The target is a TIGR02444 family protein.

Target sequence: MTADFWTWAVKAYGGEGVAAACLSLQDDHGQNVPLLLWAVWLDGPVDEALALKAAELARLWSDEVIVPLRFLRRRLKTALTEGDAAHRLPLREKIKGLELEAERALMAQLVVLENSVKFETNQNVNARTMASLRRVSGAWGEVAPDLALERLTEALIKGQFLGYDGE

Starting minibinder sequence: SAELARLGANLDTKTPEERRAIEVRVLEVLEEEARALREEVQAKERAGQGGEAGIDELALKVFSLIDDLDSFLHELAELARADQ

Here is the predicted structure of the unmutated complex.
Amino acid sequence: MTADFWTWAVKAYGGEGVAAACLSLQDDHGQNVPLLLWAVWLDGPVDEALALKAAELARLWSDEVIVPLRFLRRRLKTALTEGDAAHRLPLREKIKGLELEAERALMAQLVVLENSVKFETNQNVNARTMASLRRVSGAWGEVAPDLALERLTEALIKGQFLGYDGE
Amino acid sequence: SAELARLGANLDTKTPEERRAIEVRVLEVLEEEARALREEVQAKERAGQGGEAGIDELALKVFSLIDDLDSFLHELAELARADQ
Repeated sequence: MTADFWTWAVKAYGGEGVAAACLSLQDDHGQNVPLLLWAVWLDGPVDEALALKAAELARLWSDEVIVPLRFLRRRLKTALTEGDAAHRLPLREKIKGLELEAERALMAQLVVLENSVKFETNQNVNARTMASLRRVSGAWGEVAPDLALERLTEALIKGQFLGYDGE
Repeated sequence: SAELARLGANLDTKTPEERRAIEVRVLEVLEEEARALREEVQAKERAGQGGEAGIDELALKVFSLIDDLDSFLHELAELARADQ
């Protein structure tokens, strides 16, 4: 049950403070949210080679599919021409659905990537989560500020999403 | 939601202090709605009604909340740039 990344991510994203932290990382710090969530969902550390491979995969999906769809979703919030709402808004809903499907597709491909080492039972959850976030953030581009990554980590801990053996 | 639509209306006519107060309230409403969705999912799981279709429905509802937040933050950013 809790091993499924998509299901975990959907539930975690609805947690208090999680969406806001993710959007800040994405829009203020240029990060990729599926990649960050994948890194913290894994049951083991993300080494450099794995992080680079994951970031490369996420970059391709982001640049070619997800970001273009997000742009359209955001653009269609306001009118293109006078009185177009009756056609524009239903179209916008379809674009939202496609953006979500594209994020799911990226997450499904990230899950195929395997780590070879699992976390030890007594490792500090905050420290290991921050290490994973810094690793993939750096592989993606410039490492996001610790404060922004800590905001996400703290929200996930508060909602009890980082207990790997949790239900 | 109707409350989010009201809170986001006419932001360009508000002072910076009013916009900050509205932002706090928008975040509170989104958190209330997110909590309600989590409780709905938990109730369905306890009743044996969880499954892939339930998670897909949750995903769409959560994304709609994120879209509302995204739209609000985007409008605030646009207004901040206009003040420069």

All structures and outcomes described here are computational predictions, assessed where the two proteins meet, and none has been measured.

## Positions 63 and 66

The variant combining Phe63 to Glu and Ile66 to Met is predicted to lose much of its affinity, and yields no reliable complex. In the parent, both residues lie on helix 3, where Phe63 rests against target Arg73, Lys96, Glu99 and Leu100, and Ile66 against target Tyr13, Ala19 and Leu23. Replacing a packed ring with a charge is probably costly, although the substitutions cannot be separated.

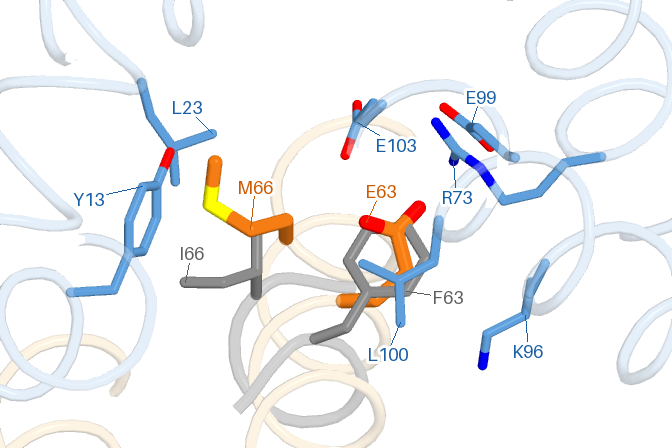
Phe63 to Glu and Ile66 to Met (old side chains gray, new orange) near target Tyr13, Leu23, Arg73 and Leu100 (blue). These views use one predicted model apiece and draw its polar contacts as dashes; the text counts only contacts that most of the models share.

## Positions 58 and 69

Leu58 to Tyr with Leu69 to Pro is expected to weaken binding greatly. The parent's leucines touch target Val10 and target Ala20 and Leu23, respectively, whereas the variant cannot be placed with confidence. Proline may disrupt helix 3, tyrosine may be too bulky, or both.

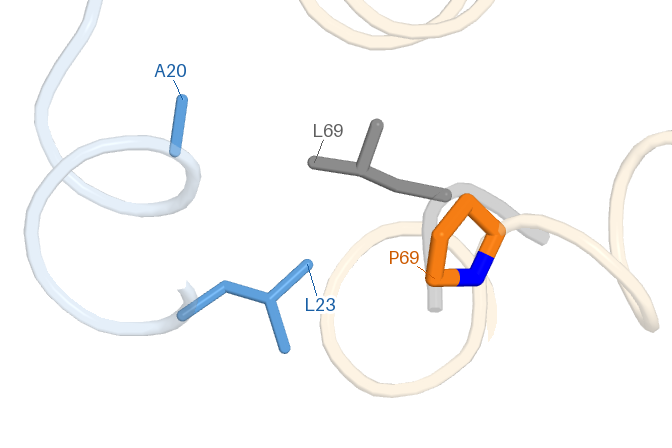
Leu69 to Pro beside target Ala20 and Leu23.

## Position 57

Modelling places Glu57 to Arg far below the parent, with no dependable binding mode. This helix 3 glutamate has no consistent partner on the target, so the contacts do not explain the loss.

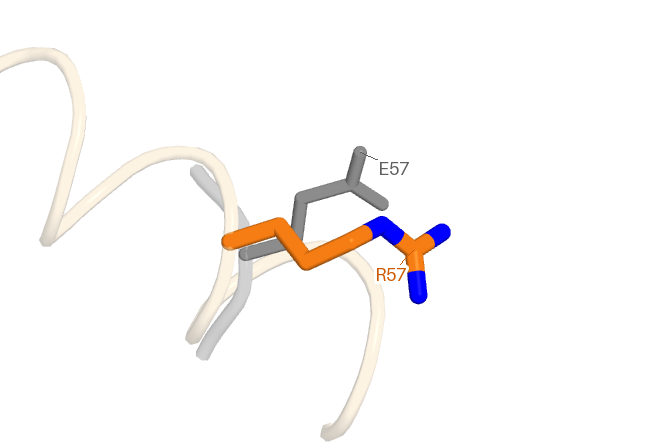
Glu57 to Arg, with no target residue near enough to draw.

## Positions 31 and 59

The Glu31 to Lys, Ala59 to Trp variant suffers a large loss of predicted affinity, and its placement is uncertain. In the parent, Glu31 on helix 2 hydrogen-bonds to the backbone of target Gly17, despite the like charge of target Glu16 nearby. Ala59 sits against target Trp6 and Val10, where an indole may not fit, but either substitution could be responsible.

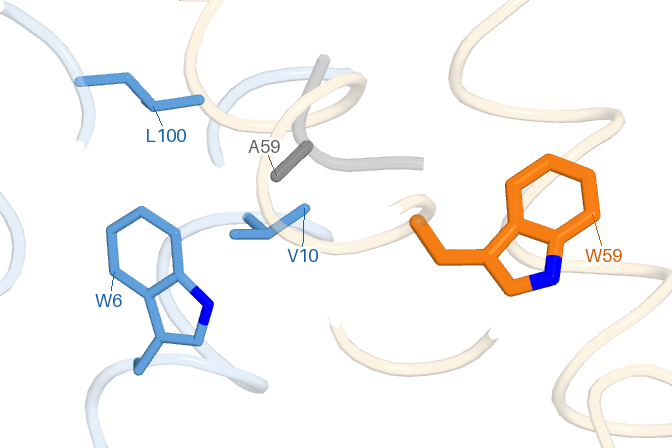
Ala59 to Trp, overlaid on the parent's pose, with target Trp6, Val10 and Leu100.

## Position 64

Ser64 to Tyr is expected to weaken binding severely. The serine hydrogen-bonds to target Lys96, and no credible complex emerges for the variant. The much longer tyrosine probably cannot put its hydroxyl in the same place.

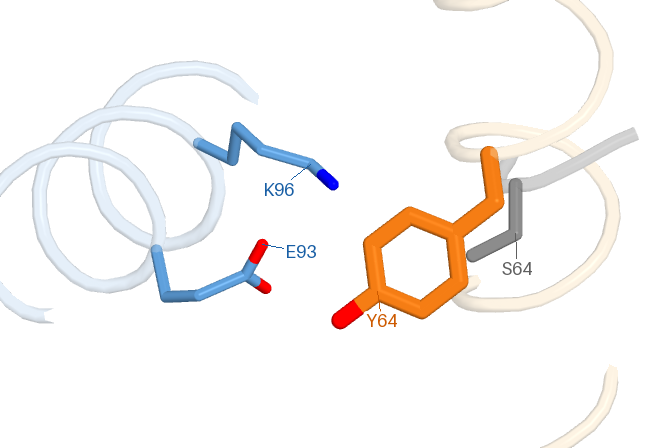
Ser64 to Tyr near target Glu93 and Lys96.

## Methionine at position 55

Ile55 to Met ranks far below the parent in the predictions, without a well-defined complex. The isoleucine, on helix 3, contacts target Thr7, and flexible, unbranched methionine may fill that space less well.

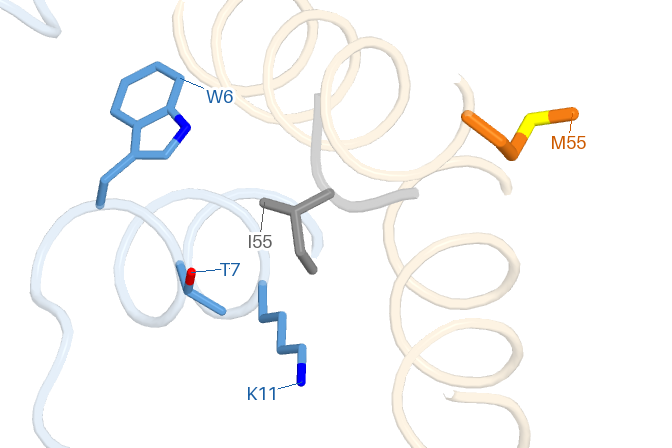
Ile55 to Met, overlaid on the parent's pose, with target Trp6, Thr7 and Lys11.

## Positions 59 and 67

The variant carrying Ala59 to Ile and Asp67 to Trp loses much of its computed affinity and has no trustworthy bound structure. Tryptophan cannot form the aspartate's salt bridges with target Arg73, Arg92 and Lys96, while isoleucine may crowd target Trp6 and Val10. Their individual effects are unresolved.

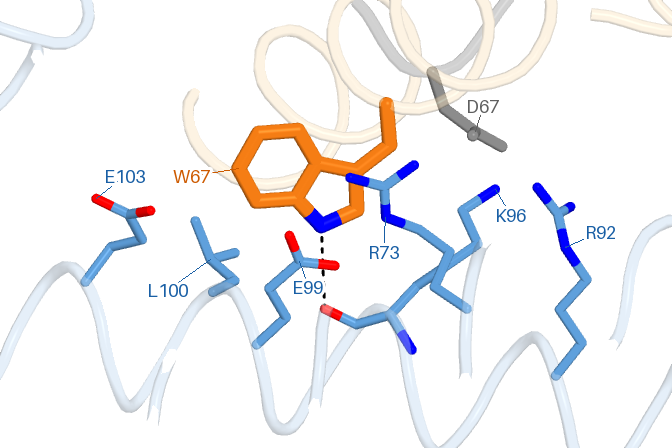
Asp67 to Trp among target Arg73, Arg92, Lys96 and Leu100.

## Phenylalanine at position 55

The expectation for Ile55 to Phe is much weaker binding, again with no settled position on the target. Together with the methionine result, this suggests that the surface near target Thr7 requires a particular shape as well as hydrophobicity.

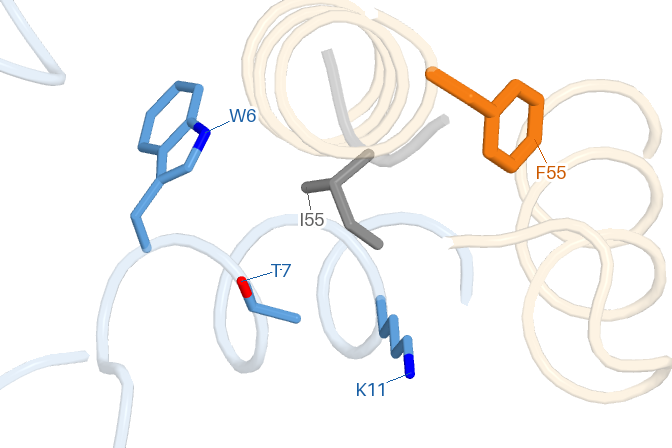
Ile55 to Phe, overlaid on the parent's pose, with target Trp6, Thr7 and Lys11.

## Position 45

Computation puts Glu45 to Val below the parent. The salt bridge from helix 2 to target Lys11 disappears, and the binder sits differently, with valine against target Ala105. The charge pair may therefore help to orient the binder.

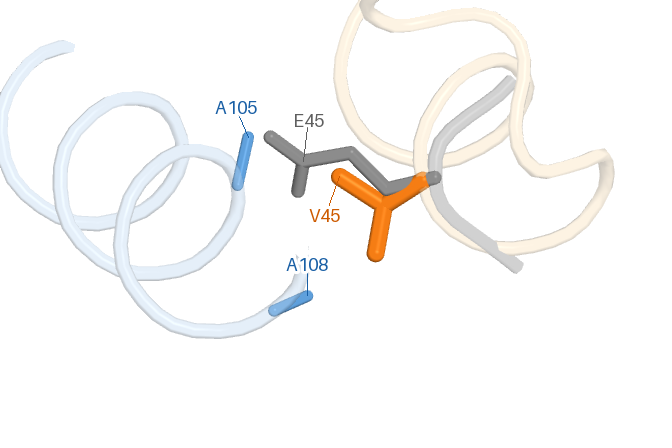
Glu45 to Val near target Ala105 and Ala108, with the parent overlaid on the new pose.

## Position 67

The Asp67 to Tyr variant gains greatly in predicted affinity and replaces the starting design as the parent. In place of the salt bridges, tyrosine lies against target Arg73, Lys96, Glu99 and Leu100. It hydrogen-bonds to the backbone of Leu100, and its own backbone bonds to Arg73. The long hydrocarbon stems of these charged target residues may suit a ring better than a carboxylate.

Binder Phe63 also exchanges target Arg73 and Lys96 for Trp6 and Tyr13, binder Leu60 loses its packing against target Leu100, and the backbone of binder Gly8 gains a hydrogen bond to target Lys77.

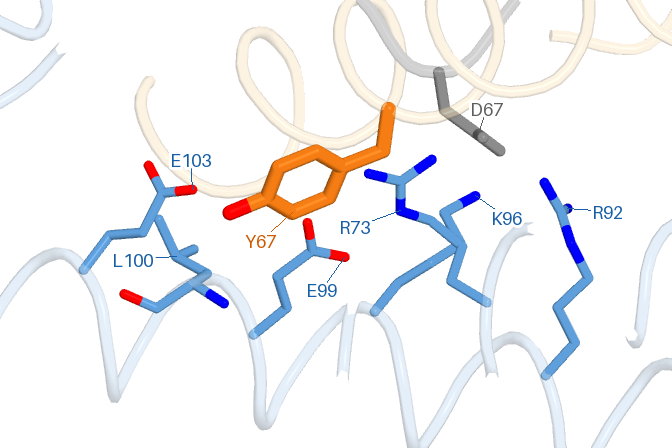
Asp67 to Tyr among target Arg73, Lys96, Glu99 and Leu100.

## Positions 41 and 62

Val41 to Tyr with Val62 to Leu is expected to strengthen binding, and both are carried forward. Tyr41 on helix 2 reaches target Lys11, where valine had no lasting contact. Leu62 retains target Tyr13 and adds Gly14, while binder Phe63 leaves target Trp6. The longer reach of either new side chain may explain the gain.

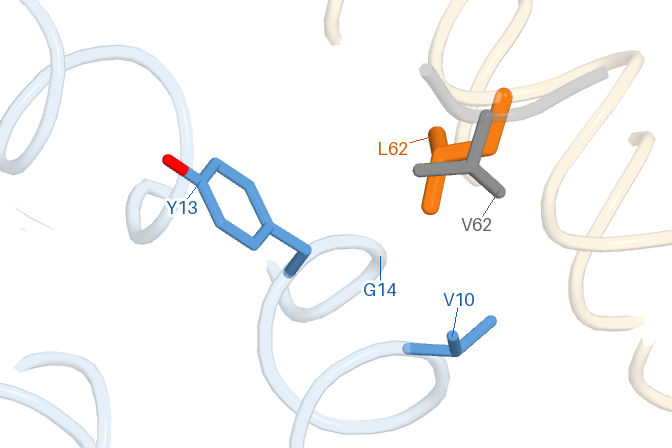
Val62 to Leu beside target Val10, Tyr13 and Gly14.

## Position 59

Modelling ranks Ala59 to Met far below the parent. Methionine keeps the contacts with target Trp6 and Val10 and even adds Leu100. The likely difficulty is bulk, with alanine allowing helix 3 a closer fit.

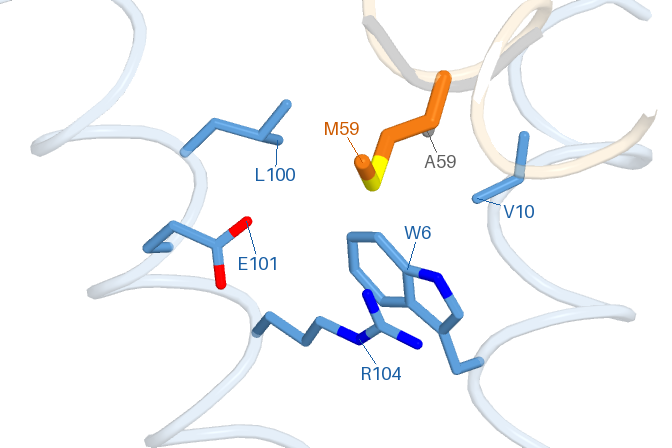
Ala59 to Met near target Trp6, Val10 and Leu100.

## Positions 60 and 66

The Leu60 to Phe, Ile66 to Ser variant roughly keeps its predicted affinity and is not adopted. Either residue at position 60 only grazes target Leu100. Ser66 gives up target Ala19 and Leu23 but still touches Tyr13 and now hydrogen-bonds to it. Packing is also lost at binder Leu62 and Asp70 and gained at Leu30 and Tyr67, so the changes may cancel.

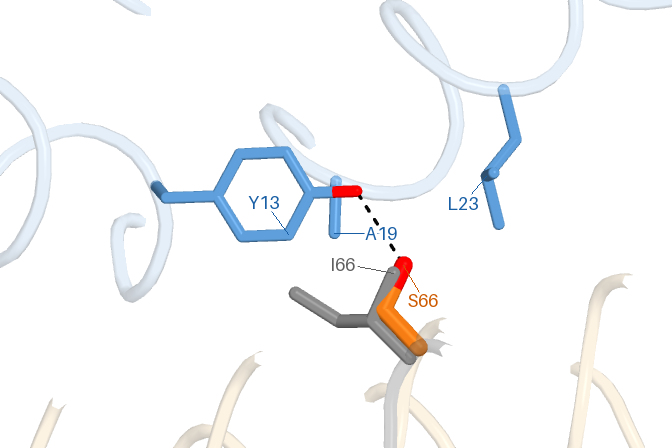
Ile66 to Ser beside target Tyr13, Ala19 and Leu23.

## Position 72

Phe72 to Ile is expected to strengthen binding and enters the parent. This helix 3 position has only marginal contact with target Lys77 before and after. However, binder Leu30 on helix 2 now meets target Ala19 and Ala20, suggesting an indirect benefit through the way the helices settle.

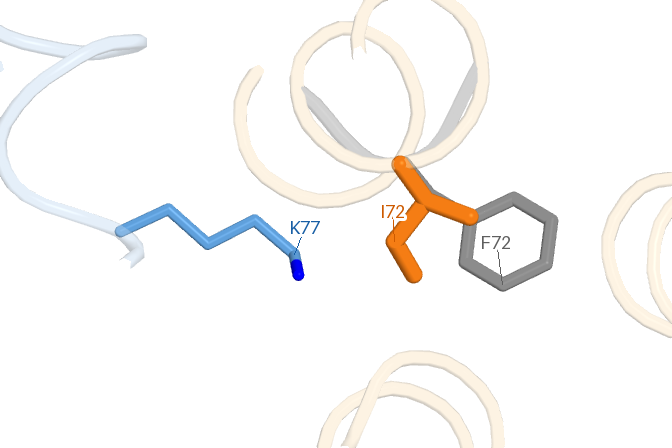
Phe72 to Ile near target Lys77.

## Positions 59 and 75

The predictions place Ala59 to Leu with Glu75 to Asn far below the parent. Leucine, like methionine, adds target Leu100 to Trp6 and Val10, while asparagine forfeits a salt bridge to target Lys77. The links from binder Gly8 to target Lys77 and binder Asp56 to target Arg104 also break. Crowding and lost charge pairing may both contribute, outweighing any relief as binder Asp68 parts from target Glu93.

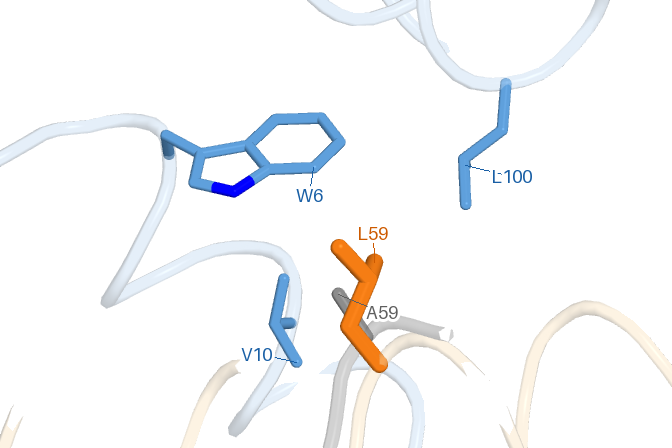
Ala59 to Leu beside target Trp6, Val10 and Leu100.

## Position 60

The Leu60 to Arg variant retains about the same computed affinity, and the parent stands. Both side chains merely brush target Leu100, which probably explains the tolerance.

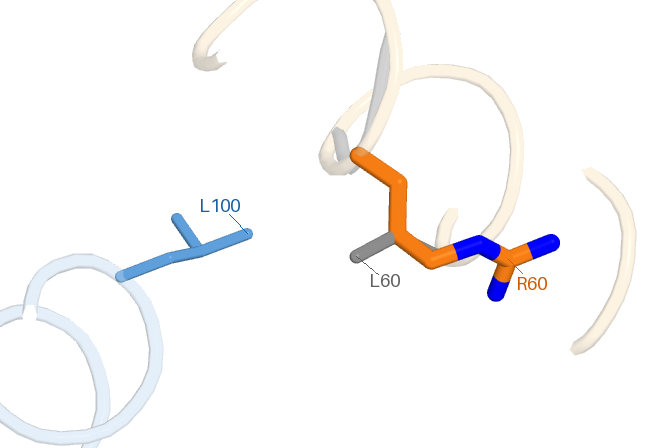
Leu60 to Arg near target Leu100.

## Positions 12 and 55

Asp12 to Glu with Ile55 to Leu is expected to leave binding essentially unchanged, and neither is kept. Position 12, in a loop, makes no regular target contact in either form. Leu55 holds target Thr7 and Val10 but loses Lys11, and binder Ala59 loses target Trp6. Another branched aliphatic residue thus seems acceptable, although methionine and phenylalanine were tested in a different parent.

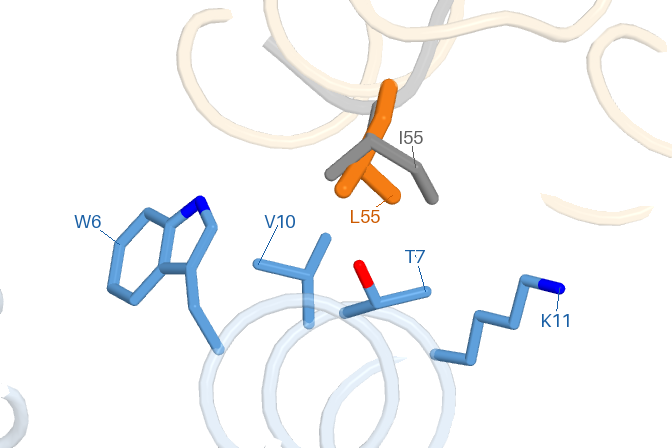
Ile55 to Leu beside target Trp6, Thr7, Val10 and Lys11.

## Aspartate at position 64

Modelling places Ser64 to Asp about level with the parent, which is retained. The hydrogen bond to target Lys96 becomes a salt bridge, but the new charge also approaches target Glu93, so attraction and repulsion may offset each other.

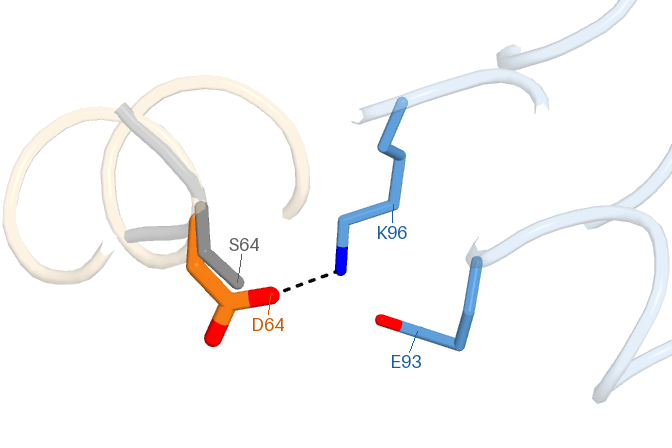
Ser64 to Asp near target Glu93 and Lys96.

## What the predictions favor

The best design carries Val41 to Tyr, Val62 to Leu, Asp67 to Tyr and Phe72 to Ile. It ranks far above the starting design, and its interface is predicted with confidence.

Final sequence: SAELARLGANLDTKTPEERRAIEVRVLEVLEEEARALREEYQAKERAGQGGEAGIDELALKLFSLIYDLDSILHELAELARADQ

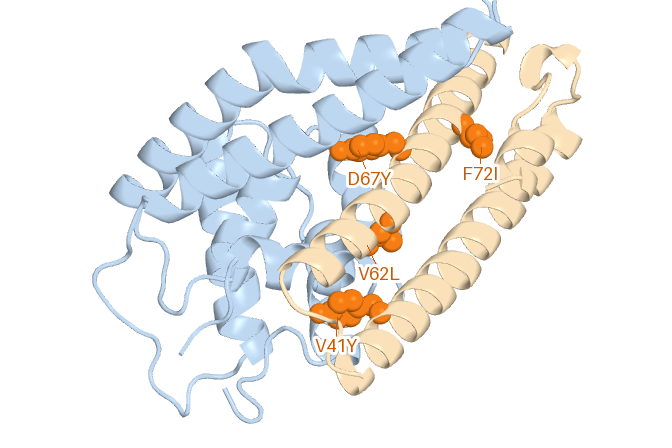
The final complex, with the target pale blue, the binder pale orange and the substituted side chains as orange spheres.

The predictions favor a largely nonpolar face on binder helix 3, with Leu58, Leu62, Phe63, Ile66 and Leu69 covering target Val10, Tyr13, Leu23 and Leu100. The clearest preferences are for tyrosine at position 67, among the target's long charged side chains, and for alanine at 59. Position 55 appears to suit a branched aliphatic residue, and 64 a small polar one. Tyr41 and Leu62 are favored as a pair and Ile72 probably acts indirectly, while position 60 is permissive.

Around this face, binder Glu45, Asp56, Asp68, Asp70 and Glu75 pair with the target's lysines and arginines, although only Glu45 is tested alone. The predictions favor keeping these acids, as well as Glu57, and avoiding methionine or phenylalanine at 55, tyrosine at 64 and added bulk at 59. On the weaker evidence of paired substitutions, they also argue against glutamate at 63 and proline within helix 3.